# Designing a minibinder for archaeal V-type ATPase subunit F

The target is subunit F of an archaeal V-type H+-transporting ATPase.

Target sequence: MMKICVLGREEFCTGFRLAGITKVQEVQDQPDFSILHDPEVGILILDEDVFLELPEYRRFELENMVMPTIVVLSTRDSQENLRKMIIQSIGVDLWEKN

Starting binder: MDFEELKELIEELVEKLAGVSPSLLKQVIFKIFLKLIKQADSNGQSPEQKRKIIEAIVEVIKNIDDEDEAVKAIKKMFEEAMKQ

Co-folded model of the target and the binder:
């Protein structure tokens, strides 16, 4: 059975723990990336504050990984920007012919 | 991981986050959605395969907030595409 995992600073993790997500790793310096090879992890939610401190080669690796599905969240991202990006992507893809 | 397993995880996120932080849930769901579309583009998947991803996500998130402007826009664009 696949699981949701969260890596982040204390405040980031607290929000997901309150929601009842149990596989939560609080990161002080560097995350333990052995979790990327855990076959039980399907979605990895990564705090942008942790992501930005990683070496460039690691950031590129995470952005291109298909399994787990890695999403980088920022408490500073505007939901309006996210909505615009999604709407733009859907509009282009849906209107293109096979 | 196959698409049905991913959909089950997304449904778990909706269940767990909806009552605690709807704004966090929307952000998580929107980011997952964006990631899936970008991956489908990189893999050269057909418009039909991309449409199935969109349909599944719309179905999952419409129960979060049917009045959300992004959800409404996605549903409207999808419905207009289906008329063709």
């Amino acid at each position: 059975m696949m699981k949701i995992c969260v890596l982040g600073r204390e405040e980031f993790c607290t929000g997901f723990r309150l929601a009842g997500i149990t596989k939560v790793q609080e990161v002080q310096d560097q995350p333990d990336f052995s979790i990327l090879h855990d076959p039980e992890v399907g979605i990895l939610i990564l705090d942008e504050d942790v992501f930005l401190e990683l070496p460039e080669y690691r950031r590129f690796e995470l952005e291109n990984m298909v399994m787990p599905t890695i999403v980088v969240l920022s408490t500073r991202d505007s939901q309006e920007n996210l909505r615009k990006m999604i709407i733009q992507s859907i509009g282009v893809d849906l209107w293109e012919k096979n | 991981m196959d698409f049905e397993e991913l959909k089950e995880l997304i449904e778990e996120l909706v269940e767990k986050l909806a009552g605690v932080s709807p704004s966090l849930l929307k952000q998580v769901i929107f980011k997952i959605f964006l990631k899936l579309i970008k991956q489908a583009d990189s893999n050269g998947q057909s418009p039909e395969q991309k449409r199935k991803i969109i349909e599944a996500i719309v179905e999952v998130i419409k129960n979060i907030d049917d009045e959300d402007e992004a959800v409404k826009a996605i549903k409207k664009m999808f419905e207009e595409a289906m008329k063709q």

Every structure and every change in binding described here comes from computation, not measurement.

## Helix 2 and the target loop around D77

The first step changes the binder from G to K at position 19 and Q to R at position 27, and is predicted to improve binding. Position 19, in helix 1, has no lasting target contact either way. In helix 2, R27 keeps the hydrogen bond Q27 made to the target's S74 backbone, but lies against target Q79 and L82 instead of L73. Arginine's reach may help, as may replacing a flexible glycine in a helix. Both substitutions enter the reference, the best design so far.

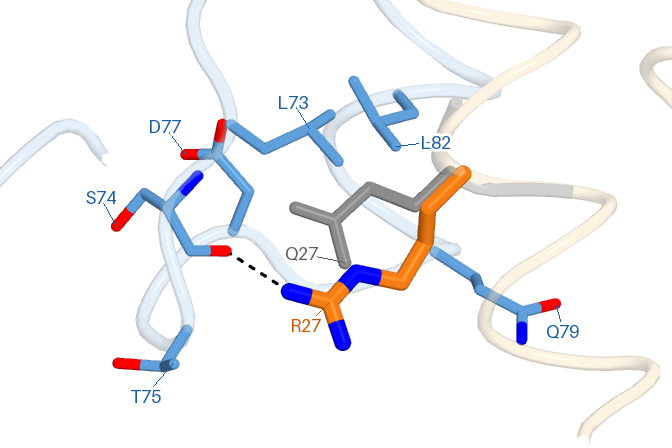
Q to R at position 27 near target S74, Q79 and L82, with the old side chain gray, the new one orange and target residues blue. The close-ups each come from a single predicted structure, whose polar contacts are dashed; the text counts only contacts that most of the models share.

Next come K to I at position 31 and A to N at position 70, a pair inferior by the score. The binder's K31 rests its carbon chain on target V71, L73 and L82 and forms a salt bridge with D77. The shorter, uncharged I31 keeps only V71, a plausible cause of the decline. In helix 4, N70 only grazes the target's R83, which A70 packed against. The reference stands.

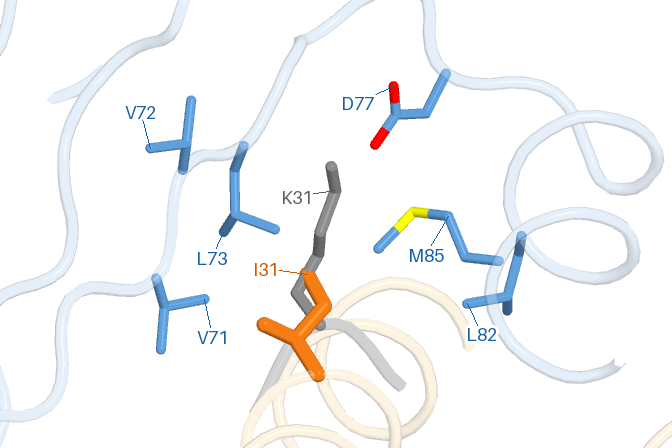
K to I at position 31, with target V71, L73, D77 and L82.

Combining R to E at position 27 with K to I at position 31 is predicted to be strongly deleterious. The binder shifts, E27 trades arginine's contacts for target L73 alone, and I31 again holds only V71. Removing two positive charges and adding a negative one near the target's D77 probably makes a poor electrostatic match.

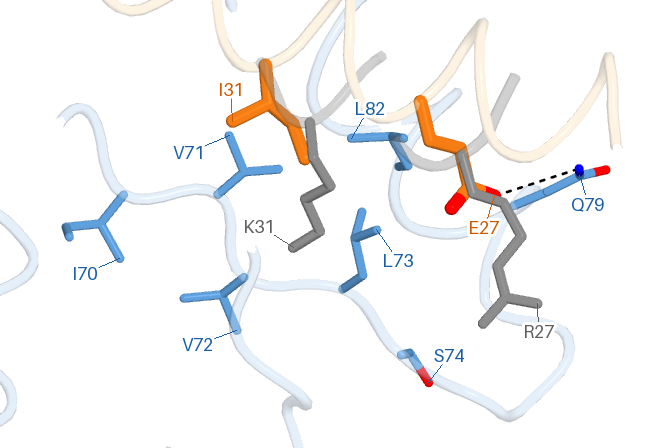
R to E at position 27 and K to I at position 31, with target V71, L73, S74 and L82.

With K to L at position 26 and R back to Q at position 27, the design is less likely to bind, by the model. L26 removes a positive charge close to the target's R83, but gives up packing on Q79 and just brushes L82. Q27 keeps the hydrogen bond to target S74 and touches L73 and L82, yet it too leaves Q79. Losing that residue from both sides may outweigh any relief from repulsion.

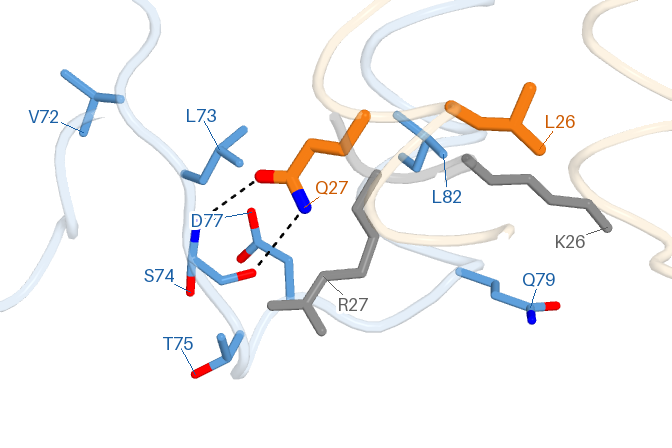
K to L at position 26 and R to Q at position 27, with target S74, Q79 and L82.

## The target backbone from L62 to I70

K to R at position 35, together with K to Y at position 50, is predicted to be neutral. Further along helix 2, K35 hydrogen-bonds to the backbone of target E63 and I70, whereas R35 bonds to L62, M65 and I70. In helix 3, Y50 loses lysine's salt bridge to target D93 and finds no replacement. A gain and a loss may cancel, or neither may matter much. Neither substitution is kept.

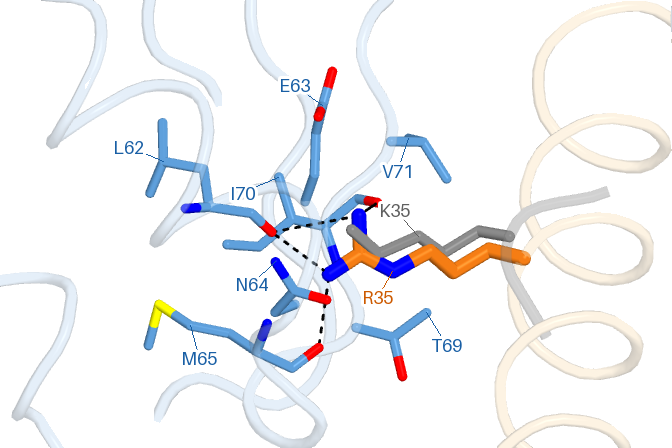
K to R at position 35, with target L62, E63, M65 and I70.

## The target helix around Q79 and R83

The following step, R to P at position 27 and E to M at position 69, is predicted to impair binding severely. P27 loses the hydrogen bond to target S74 and only skims L82 and M85, and the binder moves. Proline lacks a backbone NH, so it may also distort helix 2. Position 69 goes from a faint contact with target R83 to nothing steady, making proline the likelier cause.

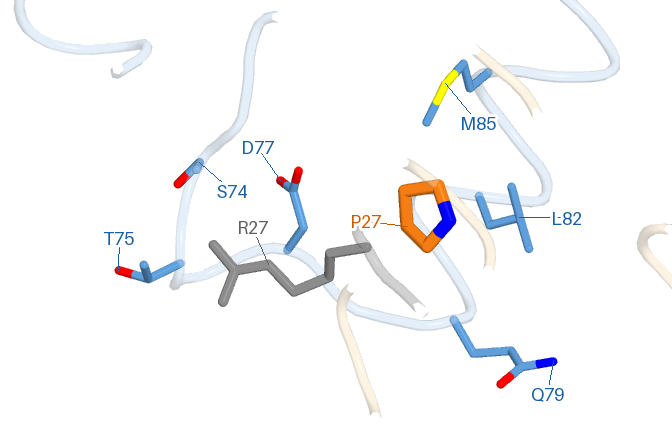
R to P at position 27, with target S74, L82 and M85.

R to Q at position 27 returns, now with A to D at position 70, and the result is inferior by the score. D70 gains a salt bridge to target R83 and a hydrogen bond to Q79. Q27 retains its bond to target S74 but moves from Q79 and L82 to L73 and D77. Both steps that restore glutamine fare worse, suggesting that arginine offers more than this hydrogen bond.

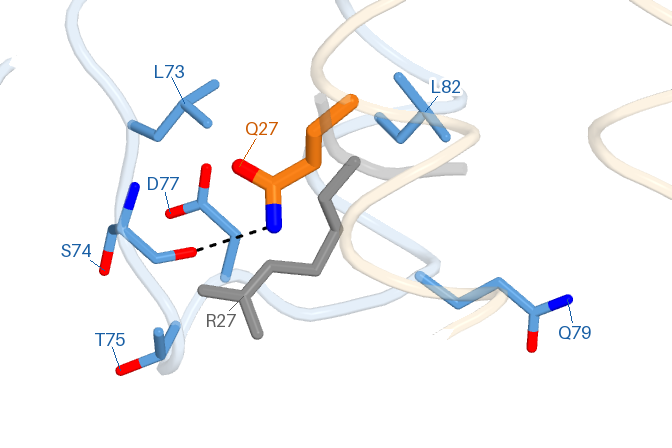
R to Q at position 27, with target L73, S74, D77, Q79 and L82.

A to N at position 70 and Q to N at position 84, the binder's C-terminus, are together predicted to be beneficial. Neither asparagine holds a steady target contact, whereas A70 packed on target R83 and Q84 grazed N98. Elsewhere, binder V28 gains target I45 and binder I37 gains S89 and I90, while other contacts disappear. The local contacts do not explain the improvement, which may be indirect. This design becomes the reference.

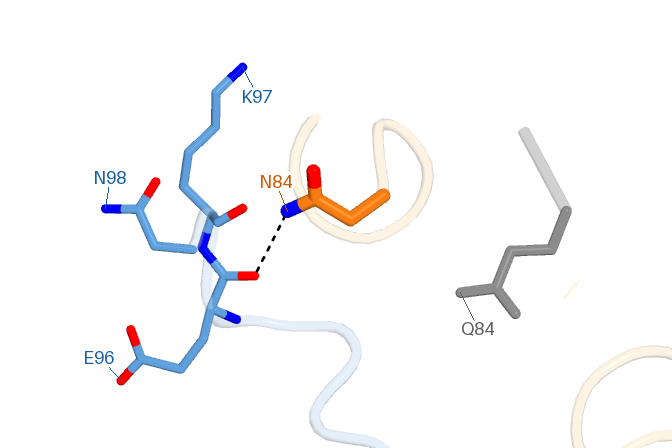
Q to N at position 84, with the old binder laid onto the new pose near target E96, K97 and N98.

## The target strand from V71 to L73

Against this new reference, P to L at position 22 with K to I at position 31 is predicted to impair binding. Neither residue at 22 has a steady target contact. This time I31 preserves the packing on target V71, L73 and L82, but loses the D77 salt bridge and a hydrogen bond to the V72 backbone. Every design with I31 does worse, which points to the value of lysine's charged tip.

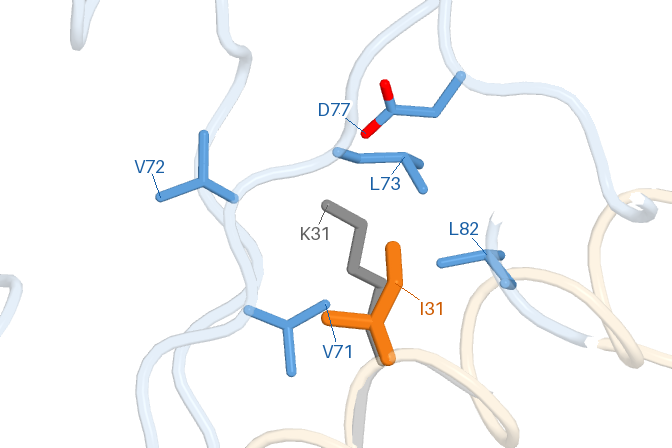
K to I at position 31, with target V71, V72, L73, D77 and L82.

The model finds the binder much less likely to bind with R to E at position 27 and M to W at position 77. E27 still hydrogen-bonds to target S74, but leaves L82 and puts a negative charge near D77, where repulsion is likely. The binder's W77 reaches target I86, where methionine had no steady contact, while its V28 loses target F16 and I45.

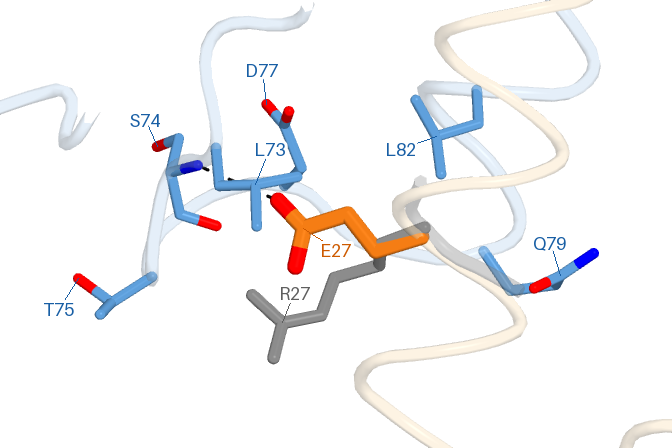
R to E at position 27, with target S74, D77 and L82.

## The hydrophobic surface around I4, F16 and I45

Two shortening substitutions, E to D at position 12 and L to V at position 24, give a design far inferior by the score. In helix 1, D12 scarcely reaches the target's I4, which E12 packed against. V24 still meets target F16, as leucine did. The contact changes look small for so large a drop, but aspartate and valine both favor helices less than the residues they replace, which may contribute.

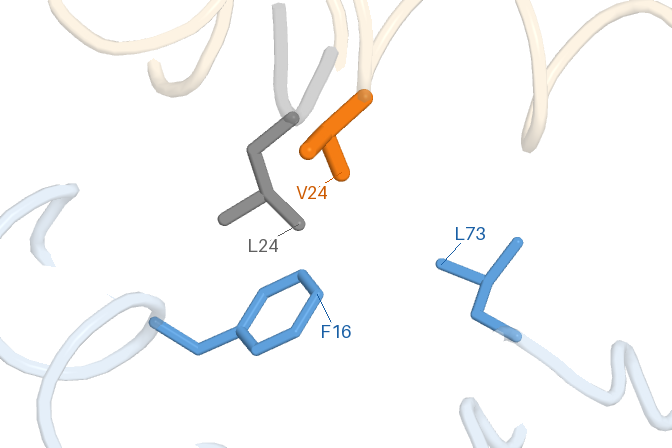
L to V at position 24, with target F16 and L73.

E to Q at position 4 and I to V at position 32 are predicted to be deleterious. Binder position 4 stays clear of the target, and V32 keeps isoleucine's contact with target V71. However, binder V28 loses target I45 and binder I37 loses I90. One carbon fewer may loosen the seating of helix 2.

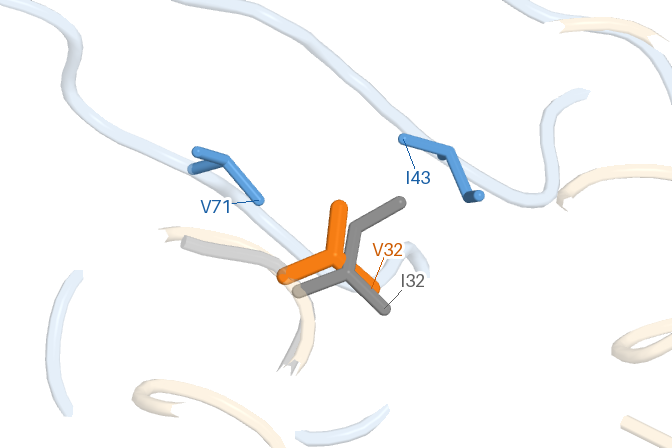
I to V at position 32, with target I43 and V71.

Pairing R to E at position 27 with V to I at position 28 is predicted to impair binding sharply. E27 again sits near the target's D77, now without the S74 hydrogen bond. Although larger than valine, I28 keeps only target F16 and L73 and loses I45, and the binder shifts. Charge repulsion and crowding could both be involved.

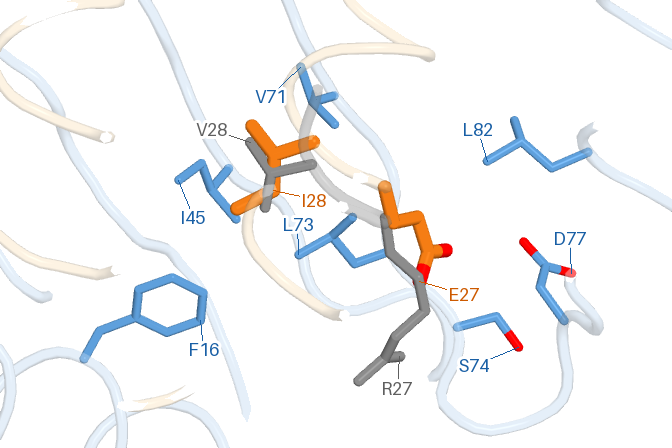
R to E at position 27 and V to I at position 28, with target F16, I45, L73, S74 and D77.

When V to I at position 28 comes with M to W at position 77, the design is far less likely to bind, by the model. Even with R27 present, I28 misses target I45 and the binder moves. Binder W77 now lies on target I90 and L94. Both designs with I28 and both with W77 fare badly, so extra bulk is suspect at each site, though neither substitution is tested alone.

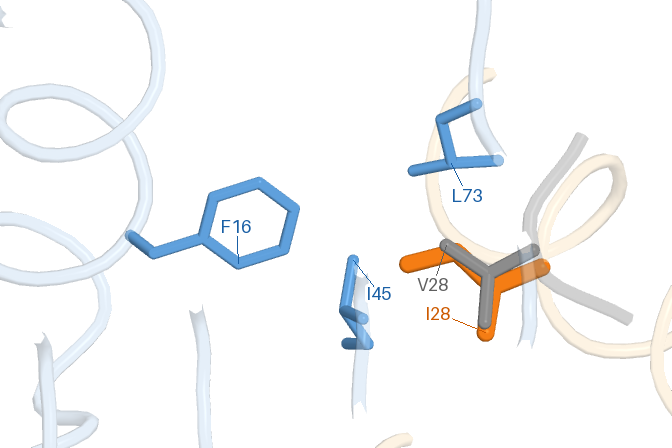
V to I at position 28, with target F16, I45 and L73.

## The target surface from D77 to I90

L to M at position 34, with N back to Q at position 84, proves inferior by the score. M34 contacts target M85 and I86 just as leucine did, and position 84 makes no steady contact. The binder shifts, though, and its I37 loses target S89 and I90. Flexible methionine may seat the helix less well, or the terminal reversal may undo part of the earlier gain.

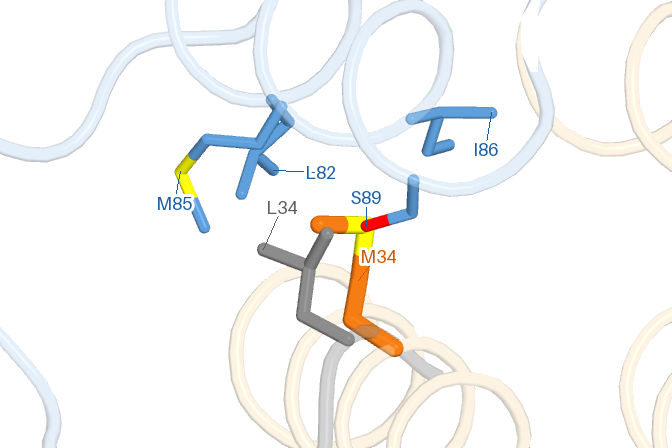
L to M at position 34, with target M85, I86 and S89.

E to A at position 12 and R to V at position 27 are predicted to be highly deleterious. A12 has little contact with target I4. V27 touches target D77 but loses L82 and cannot make a side-chain hydrogen bond to S74, and the binder shifts. Both positions seem to need length.

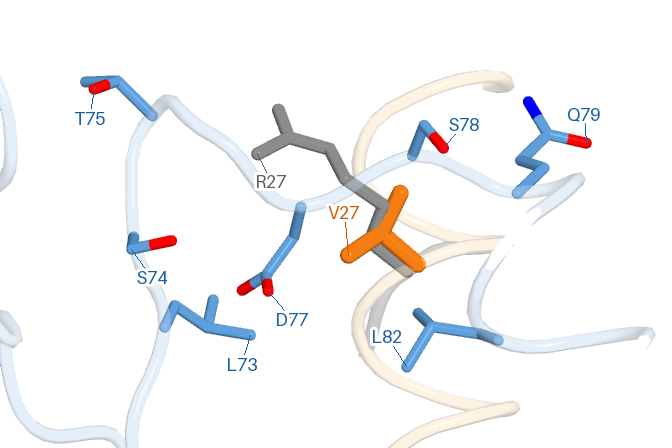
R to V at position 27, with target S74, D77 and L82.

## What this target wants from a binder

The best design overall carries K19, R27, N70 and N84. It is far superior to the start by the score, and its interface is predicted with confidence.

Final binder: MDFEELKELIEELVEKLAKVSPSLLKRVIFKIFLKLIKQADSNGQSPEQKRKIIEAIVEVIKNIDDEDENVKAIKKMFEEAMKN

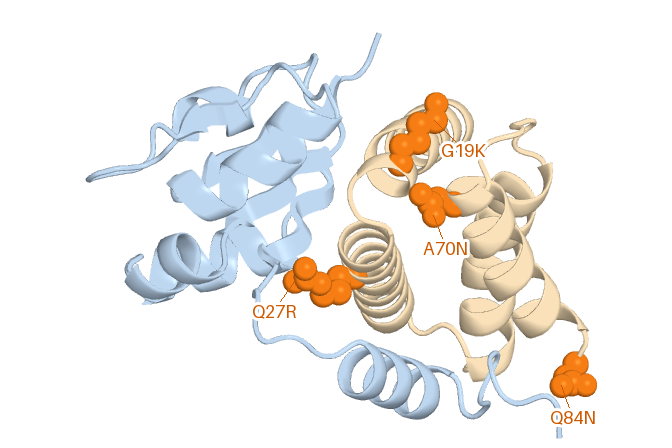
The whole final complex, with the target pale blue, the binder pale orange and side chains that differ from the start as orange spheres.

The predictions favor a binder whose helix 2 carries the interface, with long, positive side chains near the target's D77. Binder R27 hydrogen-bonds to the target's S74 backbone and packs on L82, while binder K31 combines hydrophobic packing with a V72 backbone bond and the D77 salt bridge. At position 35, either lysine or arginine appears able to bond to the target backbone.

Around these, the model favors closely fitted hydrophobic residues: binder L24 on target F16, V28 among F16, I45 and L73, I32 on V71, and L34 on M85 and I86. Binder F30, F33 and I37 extend the contact along the target's helix, and L9 and L13 cover target I4, though these five are never varied. Position 12 seems to need glutamate's length to reach I4.

The predictions argue against negative charge, proline or a short side chain at binder position 27, against removing the charge at 31, and, more tentatively, against extra bulk at 28 or 77. Because substitutions always come in pairs, these preferences are inferences, best supported at positions 27 and 31, where the pattern recurs with different partners.